User: The target is Ypar31, a protein from Gammaproteobacteria: MHHRIHAAYHQAAFSRSACAWLTIDDVAIEQWLASHLNDASVSLLGLSLMWLMDEEEDALARRRFIPSEDGSSTLVPLLVCSDDMDFDCTVLMVEQVIDGDTVHWRRFGWSVSSKLEVGISTRWNVENQPVSFSLEEFLAALETFEKLQKEPLSQ

The starting design is an 82-residue minibinder: MKKMVQRIIKEIKKGISRKKLTQLSVLFVRRFMPNPESERKMKEFIKEEFVINKAEDKLPAFERFVRLAAELNGEPESELLN

The two are predicted to dock like this:
Amino acid sequence: MHHRIHAAYHQAAFSRSACAWLTIDDVAIEQWLASHLNDASVSLLGLSLMWLMDEEEDALARRRFIPSEDGSSTLVPLLVCSDDMDFDCTVLMVEQVIDGDTVHWRRFGWSVSSKLEVGISTRWNVENQPVSFSLEEFLAALETFEKLQKEPLSQ
Amino acid sequence: MKKMVQRIIKEIKKGISRKKLTQLSVLFVRRFMPNPESERKMKEFIKEEFVINKAEDKLPAFERFVRLAAELNGEPESELLN
Repeated sequence: MHHRIHAAYHQAAFSRSACAWLTIDDVAIEQWLASHLNDASVSLLGLSLMWLMDEEEDALARRRFIPSEDGSSTLVPLLVCSDDMDFDCTVLMVEQVIDGDTVHWRRFGWSVSSKLEVGISTRWNVENQPVSFSLEEFLAALETFEKLQKEPLSQ
Repeated sequence: MKKMVQRIIKEIKKGISRKKLTQLSVLFVRRFMPNPESERKMKEFIKEEFVINKAEDKLPAFERFVRLAAELNGEPESELLN
């Protein structure tokens, strides 16, 4: 079953105004994942594509998010601690696998490695419900997210 | 607020790009400014100082940004810069 992923402006609980964000089935990504993983603490995390302080960590997250070749598997630092905004604190990881025209989030876990080594060691959840998206829709969401983010003073 | 200020100062000292400094400054405003009027004032400061004027010394410009934020939040600037 494919879920829908979109980019939209959204005001996270830890922010006083809206910014570029991602939604799954029309729900803010951290709220959707909190429900999906049955872990309320996930709802306090910020999208790594928006909520990272360090330029190198930001670039790494962006590179890992982008689906690459068919059959590839990538460890994506999906959400980060909203207070620390870095890979040295809480980082929700996903194993992203590309299979034809589908993006799979196969398993979820918590990074135990930091900085630019984020996710190399990960404490994977024992039970996982995979999430899948249309590759075309996933790429469109990322493209739209970048358009929403490219003018930080508009809004 | 102090934690994020100190983190941005650290990034400036590491050689942050002007684009990233602008992005972080906007994120700071969206996270901490108390009302839409204060948000507008801070965004105008970012536009004038970080985009249009492109102040050569990013750190002094960011310190002026922090002083304005402190004033608008009713916080002593020393609490943020020290």

Where do they meet?

Reply: Three binder helices lie against a site made mostly of loops. The target offers a hydrophobic patch (Trp51, Met53, Met85), two acidic clusters (Asp54, Glu55, Asp58 and Asp83, Asp84, Asp86), a loop from Phe14 to Ala18, and Pro152 and Leu153 near its end. All structures and binding effects here are computed, not measured.

User: Each variant is compared with the best design so far, the reference. What about changing binder isoleucine 8 to tryptophan and serine 17 to lysine?

Reply: Ile8 grazes target Met53, while Ser17 hydrogen-bonds to target Glu55 through both backbone and side chain. The modelled interaction gets much weaker, with no reliable pose. Added bulk or a lost hydrogen bond could be responsible, but the changes cannot be separated.

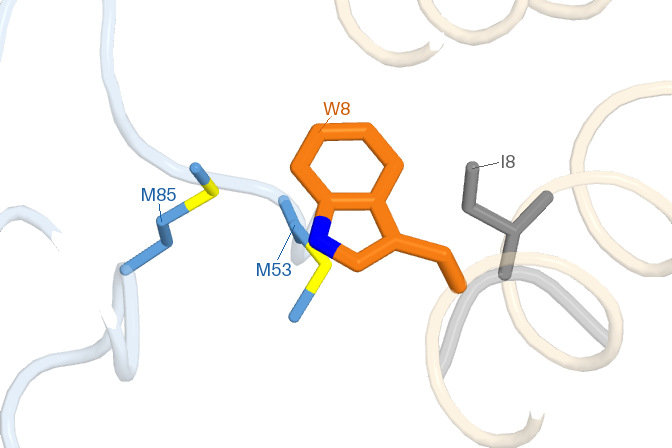
Isoleucine 8 to tryptophan, with the old side chain gray, the new one orange, and target Met53 and Met85 blue. Here and below, any dashes link polar atoms that lie close in one sampled model; only those that persist from model to model count as bonds in the text.

User: And leucine 24 to isoleucine?

Reply: Leu24 rests against target Met53. Computed binding stays about level, so the reference stands. Isoleucine keeps that contact, suggesting that either branched shape fits, though binder Lys43 loses a hydrogen bond to target Gln155.

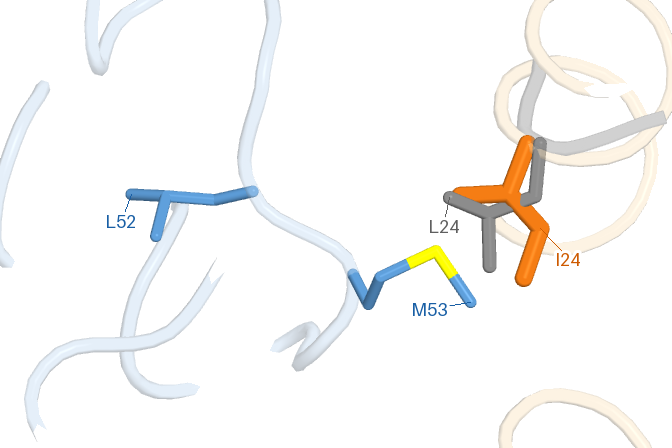
Leucine 24 to isoleucine, beside target Leu52 and Met53.

User: Lysine 14 to alanine with arginine 31 to glutamate?

Reply: Lys14 forms a salt bridge with target Asp54; Arg31 forms one with target Asp83 and lies against Trp51. The pair is predicted to destabilize the complex, leaving its geometry uncertain. Removing two positive charges and adding a negative one probably suits this acidic surface poorly.

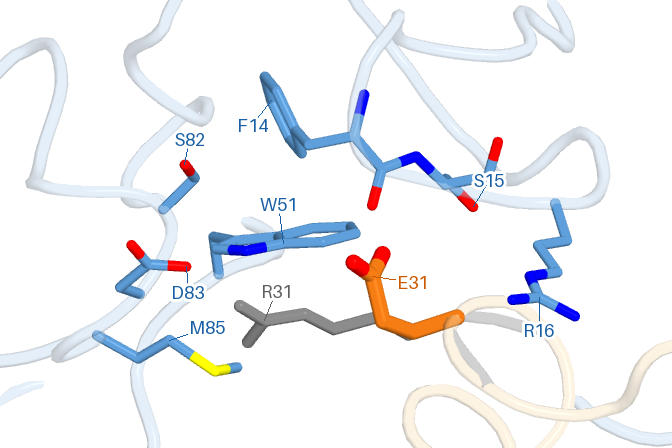
Arginine 31 to glutamate, overlaid on the reference pose near target Trp51 and Asp83.

User: Isoleucine 16 to serine with phenylalanine 32 to leucine?

Reply: Ile16 brushes target Glu55, and the backbone of Phe32 hydrogen-bonds to target Arg16. Computed binding goes down sharply, and the binder cannot be placed reliably. Such sparse contacts do not explain the drop; these side chains may support the binder's own fold.

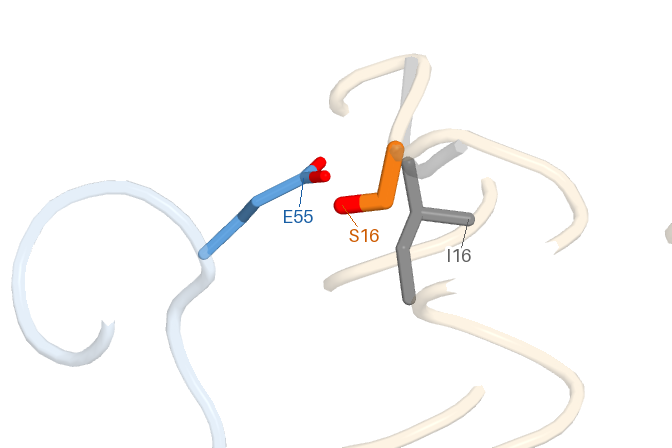
Isoleucine 16 to serine, overlaid on the reference pose beside target Glu55.

User: What does leucine 27 to lysine do?

Reply: Leu27 nestles against target Trp51 and Met85. The variant is predicted to bind far more weakly. No dependable pose emerges, but burying a charge in this hydrophobic patch is the likely cost.

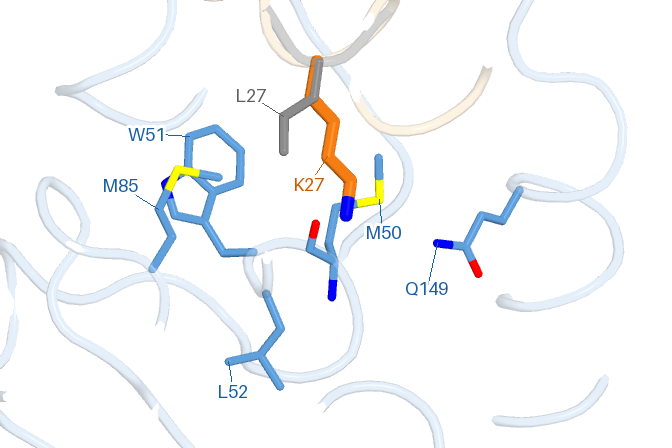
Leucine 27 to lysine, overlaid on the reference pose near target Met50, Trp51 and Met85.

User: Proline 34 to aspartate with glutamate 39 to tyrosine?

Reply: Pro34 only skims target Arg16, as Glu39 does target Ser17. Together the changes are expected to reduce affinity, and the pose is doubtful. The contacts offer little explanation, although losing proline might loosen the binder's loop.

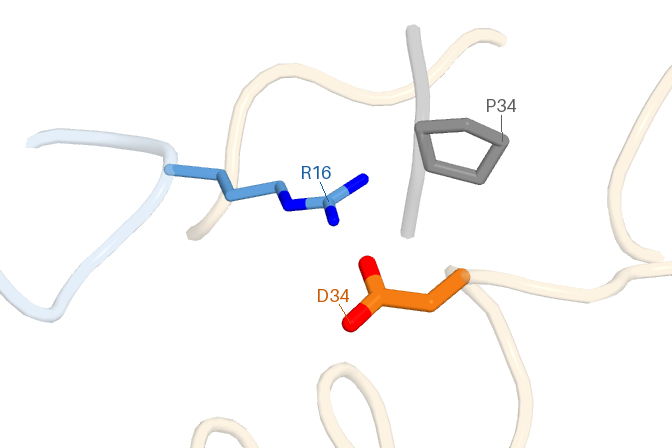
Proline 34 to aspartate, overlaid on the reference pose beside target Arg16.

User: How about arginine 30 to lysine?

Reply: Arg30 pairs backbone to backbone with target Arg16, hydrogen-bonds to the backbones of Ala18 and Pro152, and touches Cys19. The modelled interaction gets much stronger, making this the new reference.

Lys30 gives up the Pro152 bond but keeps the others, adds a backbone pairing with target Ser17, and fits against Ala18 as well as Cys19. Binder Lys3 also comes against target Asp83. Lysine retains the charge with a smaller tip, which may let the second helix settle closer to the target loop.

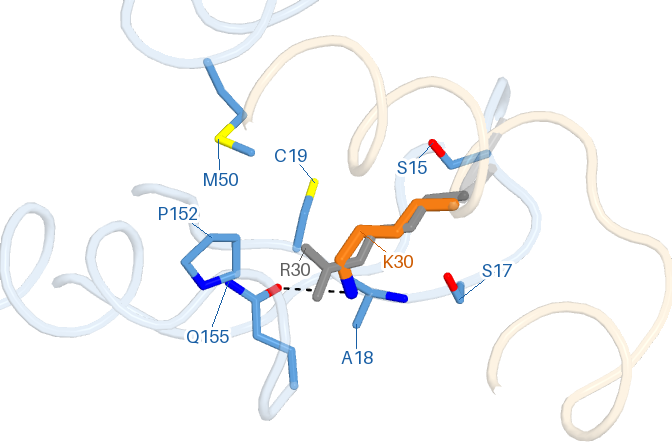
Arginine 30 to lysine, among target Ser17, Ala18, Cys19 and Pro152.

User: And lysine 3 to arginine?

Reply: Lys3 now forms salt bridges with target Asp83 and Asp84. Predicted affinity is essentially unchanged, and the reference keeps lysine. Arginine pairs only with Asp84, so the second bridge seems dispensable.

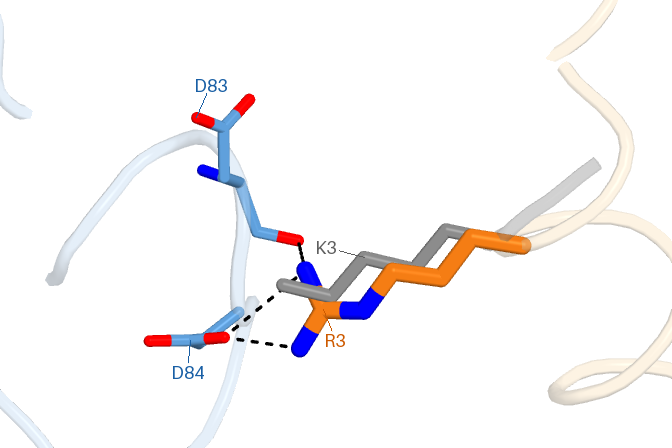
Lysine 3 to arginine, beside target Asp83 and Asp84.

User: Arginine 7 to asparagine?

Reply: Arg7 lies along target Met53 and Asp84, hydrogen-bonds to the Asp84 backbone and forms a salt bridge with Asp86. Computed binding hardly moves, so the change is not kept. Asparagine retains only the Met53 contact, while binder Glu11 gains packing against target Asp54. The lost polar contacts may be worth little because water competes for them.

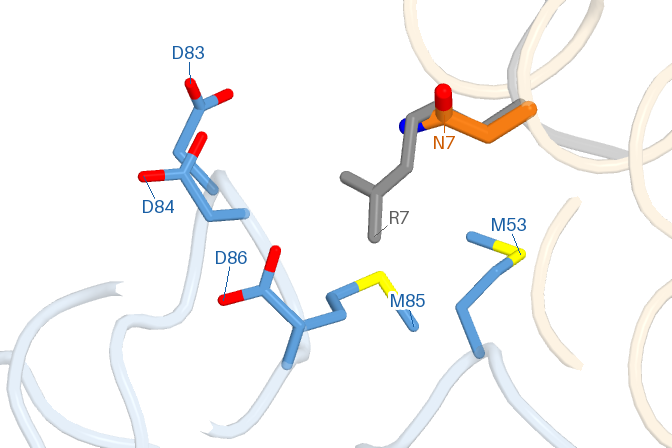
Arginine 7 to asparagine, near target Met53, Asp84 and Asp86.

User: Leucine 27 to glutamate with phenylalanine 32 to glutamate?

Reply: In this reference, Leu27 sits against target Met50 and Trp51, and the Phe32 backbone bonds to target Arg16. The changes are predicted to destabilize the complex severely, with no trustworthy pose. A charge at binder position 27 is again a plausible cause, though losing Phe32 may contribute.

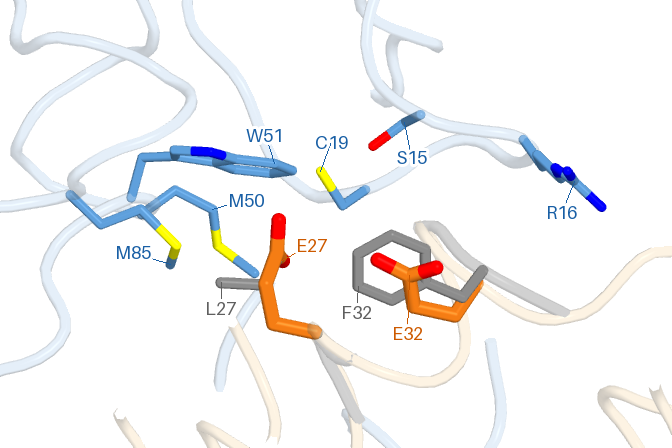
Leucine 27 and phenylalanine 32 to glutamate, overlaid on the reference pose near target Arg16, Met50 and Trp51.

User: Arginine 7 to lysine with lysine 20 to arginine?

Reply: Arg7 contacts target Met53, Asp84 and Asp86. Lys20 hydrogen-bonds to the backbone of target Leu52, leans on Glu55 and forms a salt bridge with Asp58. The variant is predicted to bind more tightly, and both changes enter the reference.

Lys7 preserves the old contacts. Arg20 keeps its predecessor's bond and bridge, shifts its packing to target Asp58, and adds a hydrogen bond to the Met53 backbone. Elsewhere, binder Thr22 meets target Leu153, binder Lys3 leaves target Asp83, and binder Ser17 loses its backbone bond to target Glu55. Arginine's broad tip can serve several oxygens at once, which may explain the gain, but neither change is tested alone.

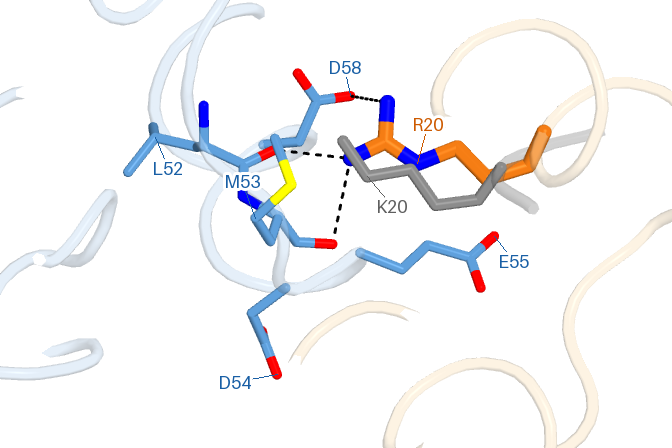
Lysine 20 to arginine, near target Leu52, Met53 and Asp58.

User: What about arginine 31 to methionine?

Reply: Arg31 now lies against target Phe14 and Trp51, bonds to the backbones of Arg16 and Ser82, and forms a salt bridge with Asp83. Computed binding goes down. Methionine keeps only the Trp51 contact and the Arg16 backbone pairing. Among other shifts, binder Lys3 regains target Asp83 and binder Leu27 leaves target Met50. Methionine apparently replaces arginine's hydrophobic stem but cannot do the work of its charged tip.

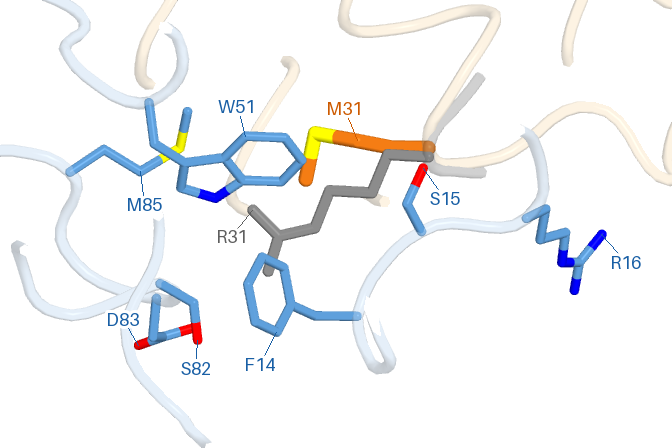
Arginine 31 to methionine, near target Phe14, Trp51, Ser82 and Asp83.

User: Arginine 31 to methionine together with lysine 43 to leucine?

Reply: Arg31 holds the contacts just described, and Lys43 rests on target Leu153. The modelled interaction gets far weaker, and no convincing pose remains. The loss exceeds that from methionine alone, suggesting that leucine adds a cost in this combination.

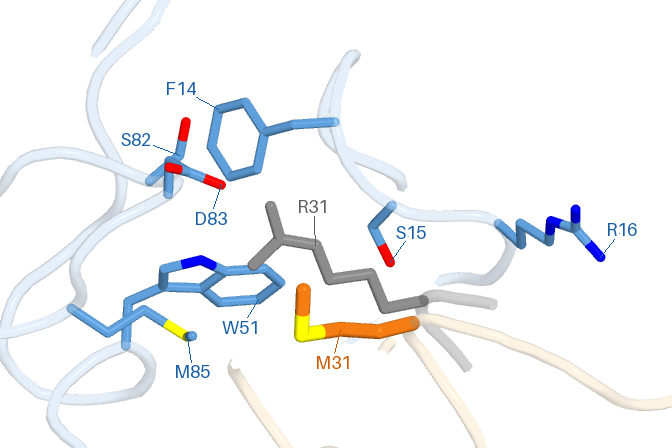
Arginine 31 to methionine in this double variant, near target Trp51 and Asp83.

User: Glutamate 11 to arginine with arginine 31 to methionine?

Reply: Glu11 touches target Met53 and Asp54 and bonds to the Glu55 backbone, despite the like charges of Asp54 and Glu55. Arg31 spans target Trp51 and Asp83. This pairing is expected to reduce affinity. Arg11 forms a salt bridge with target Asp54, but binder Lys14 loses its own, and Met31 again lacks the Asp83 bridge. The methionine could account for the loss by itself.

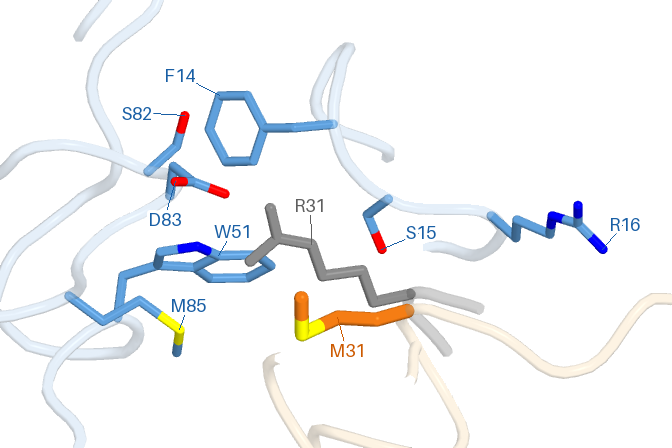
Arginine 31 to methionine, among target Arg16, Trp51, Ser82 and Asp83.

User: Glutamate 11 to arginine with asparagine 35 to aspartate?

Reply: Glu11 sits against target Met53, Asp54 and Glu55, whereas Asn35 has no lasting target contact. The variant is predicted to bind more weakly. Arg11 again takes over target Asp54 from binder Lys14, Asp35 finds no steady partner, and binder Thr22 leaves target Leu153. Trading one bridge for another may bring no benefit, though an indirect effect of Asp35 is also possible.

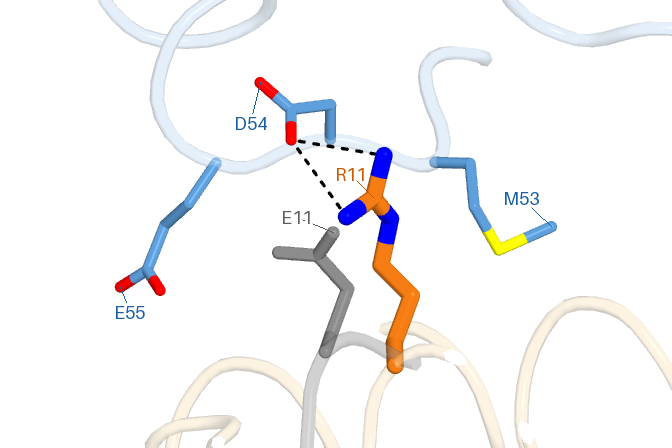
Glutamate 11 to arginine, beside target Met53, Asp54 and Glu55.

User: Glutamate 11 to arginine with valine 26 to leucine?

Reply: Glu11 has those same neighbours, and Val26 fits against target Pro152 and Leu153. Computed binding goes down steeply. Arg11 scarcely reaches the target, and Leu26 keeps only Leu153. Binder Lys14, Glu39 and Lys43 also lose contacts. The larger leucine may push the surfaces apart, although its effect is not isolated.

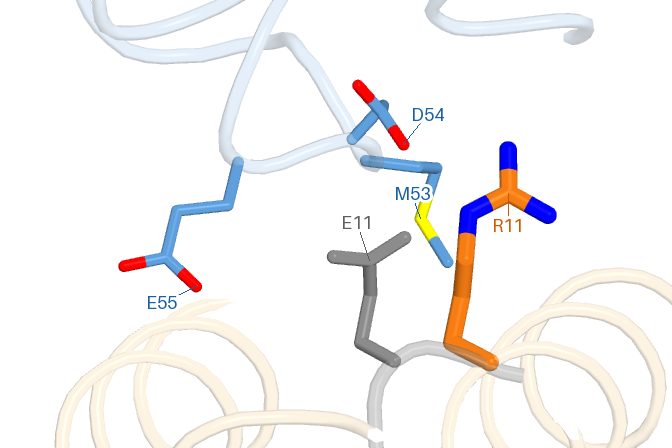
Glutamate 11 to arginine in this double variant, with target Met53, Asp54 and Glu55.

User: What does lysine 47 to leucine do?

Reply: Lys47 lies against target Leu153. The change is predicted to destabilize the complex. Leucine still touches Leu153, but binder Thr22 and Val26 no longer do, so its branched shape may disturb the shared packing.

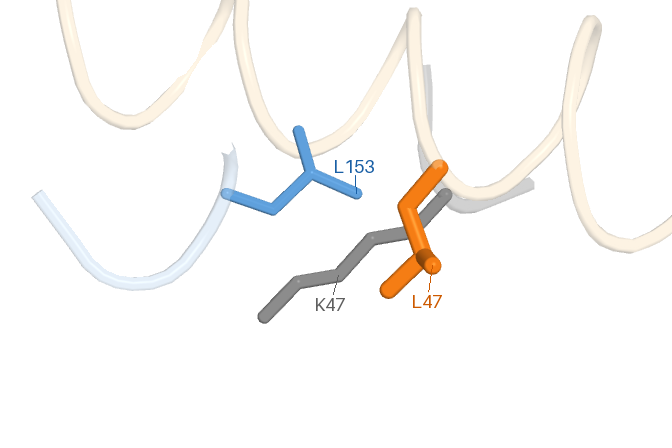
Lysine 47 to leucine, beside target Leu153.

User: And lysine 43 to leucine alone?

Reply: Lys43 also touches target Leu153. The modelled interaction is about as strong as before, and the reference stays. Leucine switches to target Pro152 and binder Thr22 loses Leu153, while binder Lys3 and Ser17 regain contacts with target Asp83 and Glu55, respectively. These shifts may cancel out, and the leucine's earlier apparent cost seems to depend on Met31 being present in the binder.

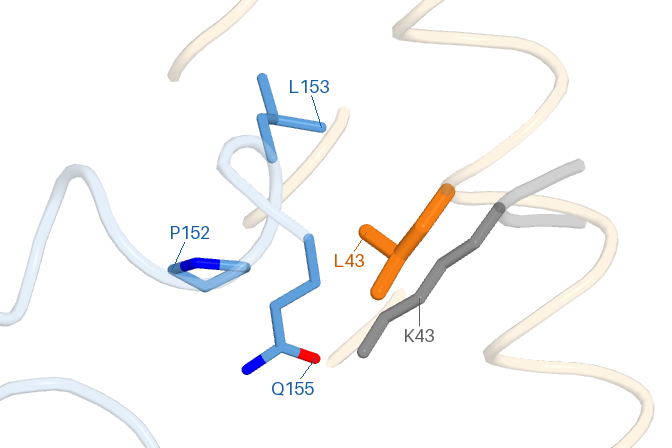
Lysine 43 to leucine, near target Pro152, Leu153 and Gln155.

User: Arginine 20 to phenylalanine with arginine 31 to histidine?

Reply: Both arginines hydrogen-bond to the target backbone, and they form salt bridges with target Asp58 and Asp83, respectively. The changes are expected to reduce affinity greatly. Phe20 lies across target Met53, Asp54, Glu55 and Asp58 without those polar bonds, and His31 keeps only target Trp51. The rings supply packing, but probably cannot replace two positive charges facing acidic clusters.

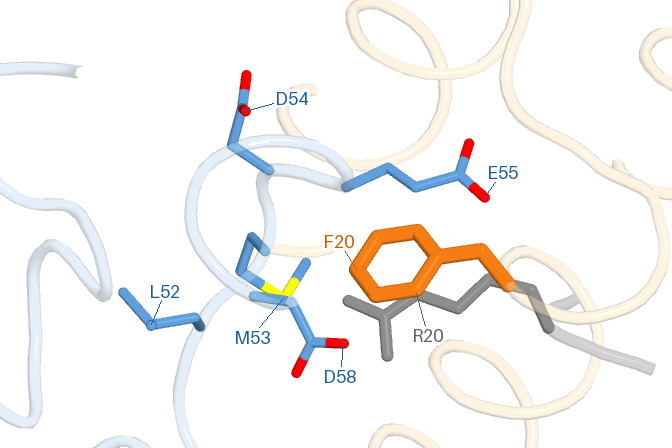
Arginine 20 to phenylalanine, near target Met53, Asp54, Glu55 and Asp58.

User: Which design ranks best overall?

Reply: The one combining arginine 30 to lysine, arginine 7 to lysine and lysine 20 to arginine. It is predicted to bind far more tightly than the start, with a confidently modelled interface.

Its sequence is: MKKMVQKIIKEIKKGISRKRLTQLSVLFVKRFMPNPESERKMKEFIKEEFVINKAEDKLPAFERFVRLAAELNGEPESELLN

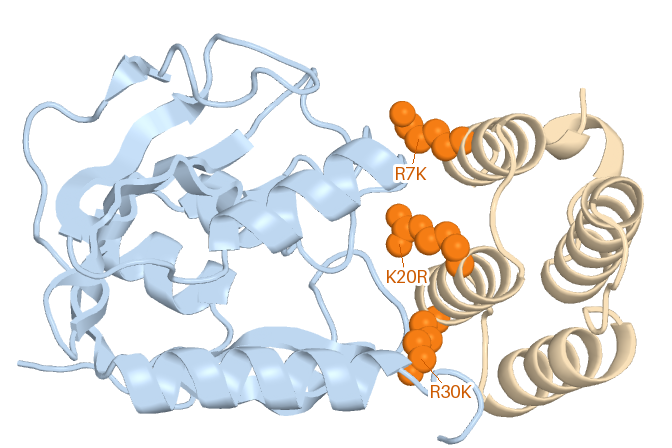
The final complex, with the target pale blue, the binder pale orange and the changed side chains as orange spheres.

User: What does this target want from a binder?

Reply: The predictions favor a hydrophobic centre flanked by positive charges. Binder Leu27 covers target Met50 and Trp51, with Met4 and either leucine or isoleucine at 24 against target Met53. Lysine is preferred to arginine at 30, beside the target loop. Arginine suits 31 and probably 20, where it combines a salt bridge with bonds to the target backbone. Binder Val26, Ile46 and Lys47 surround target Leu153, while positions 3, 7 and 43 tolerate the single changes tried.

The predictions argue against a charge at 27, losing arginine at 31, and leucine at 47. Evidence from paired changes also discourages arginine at 11, extra bulk at 8 or 26, and replacing Phe32, though less certainly.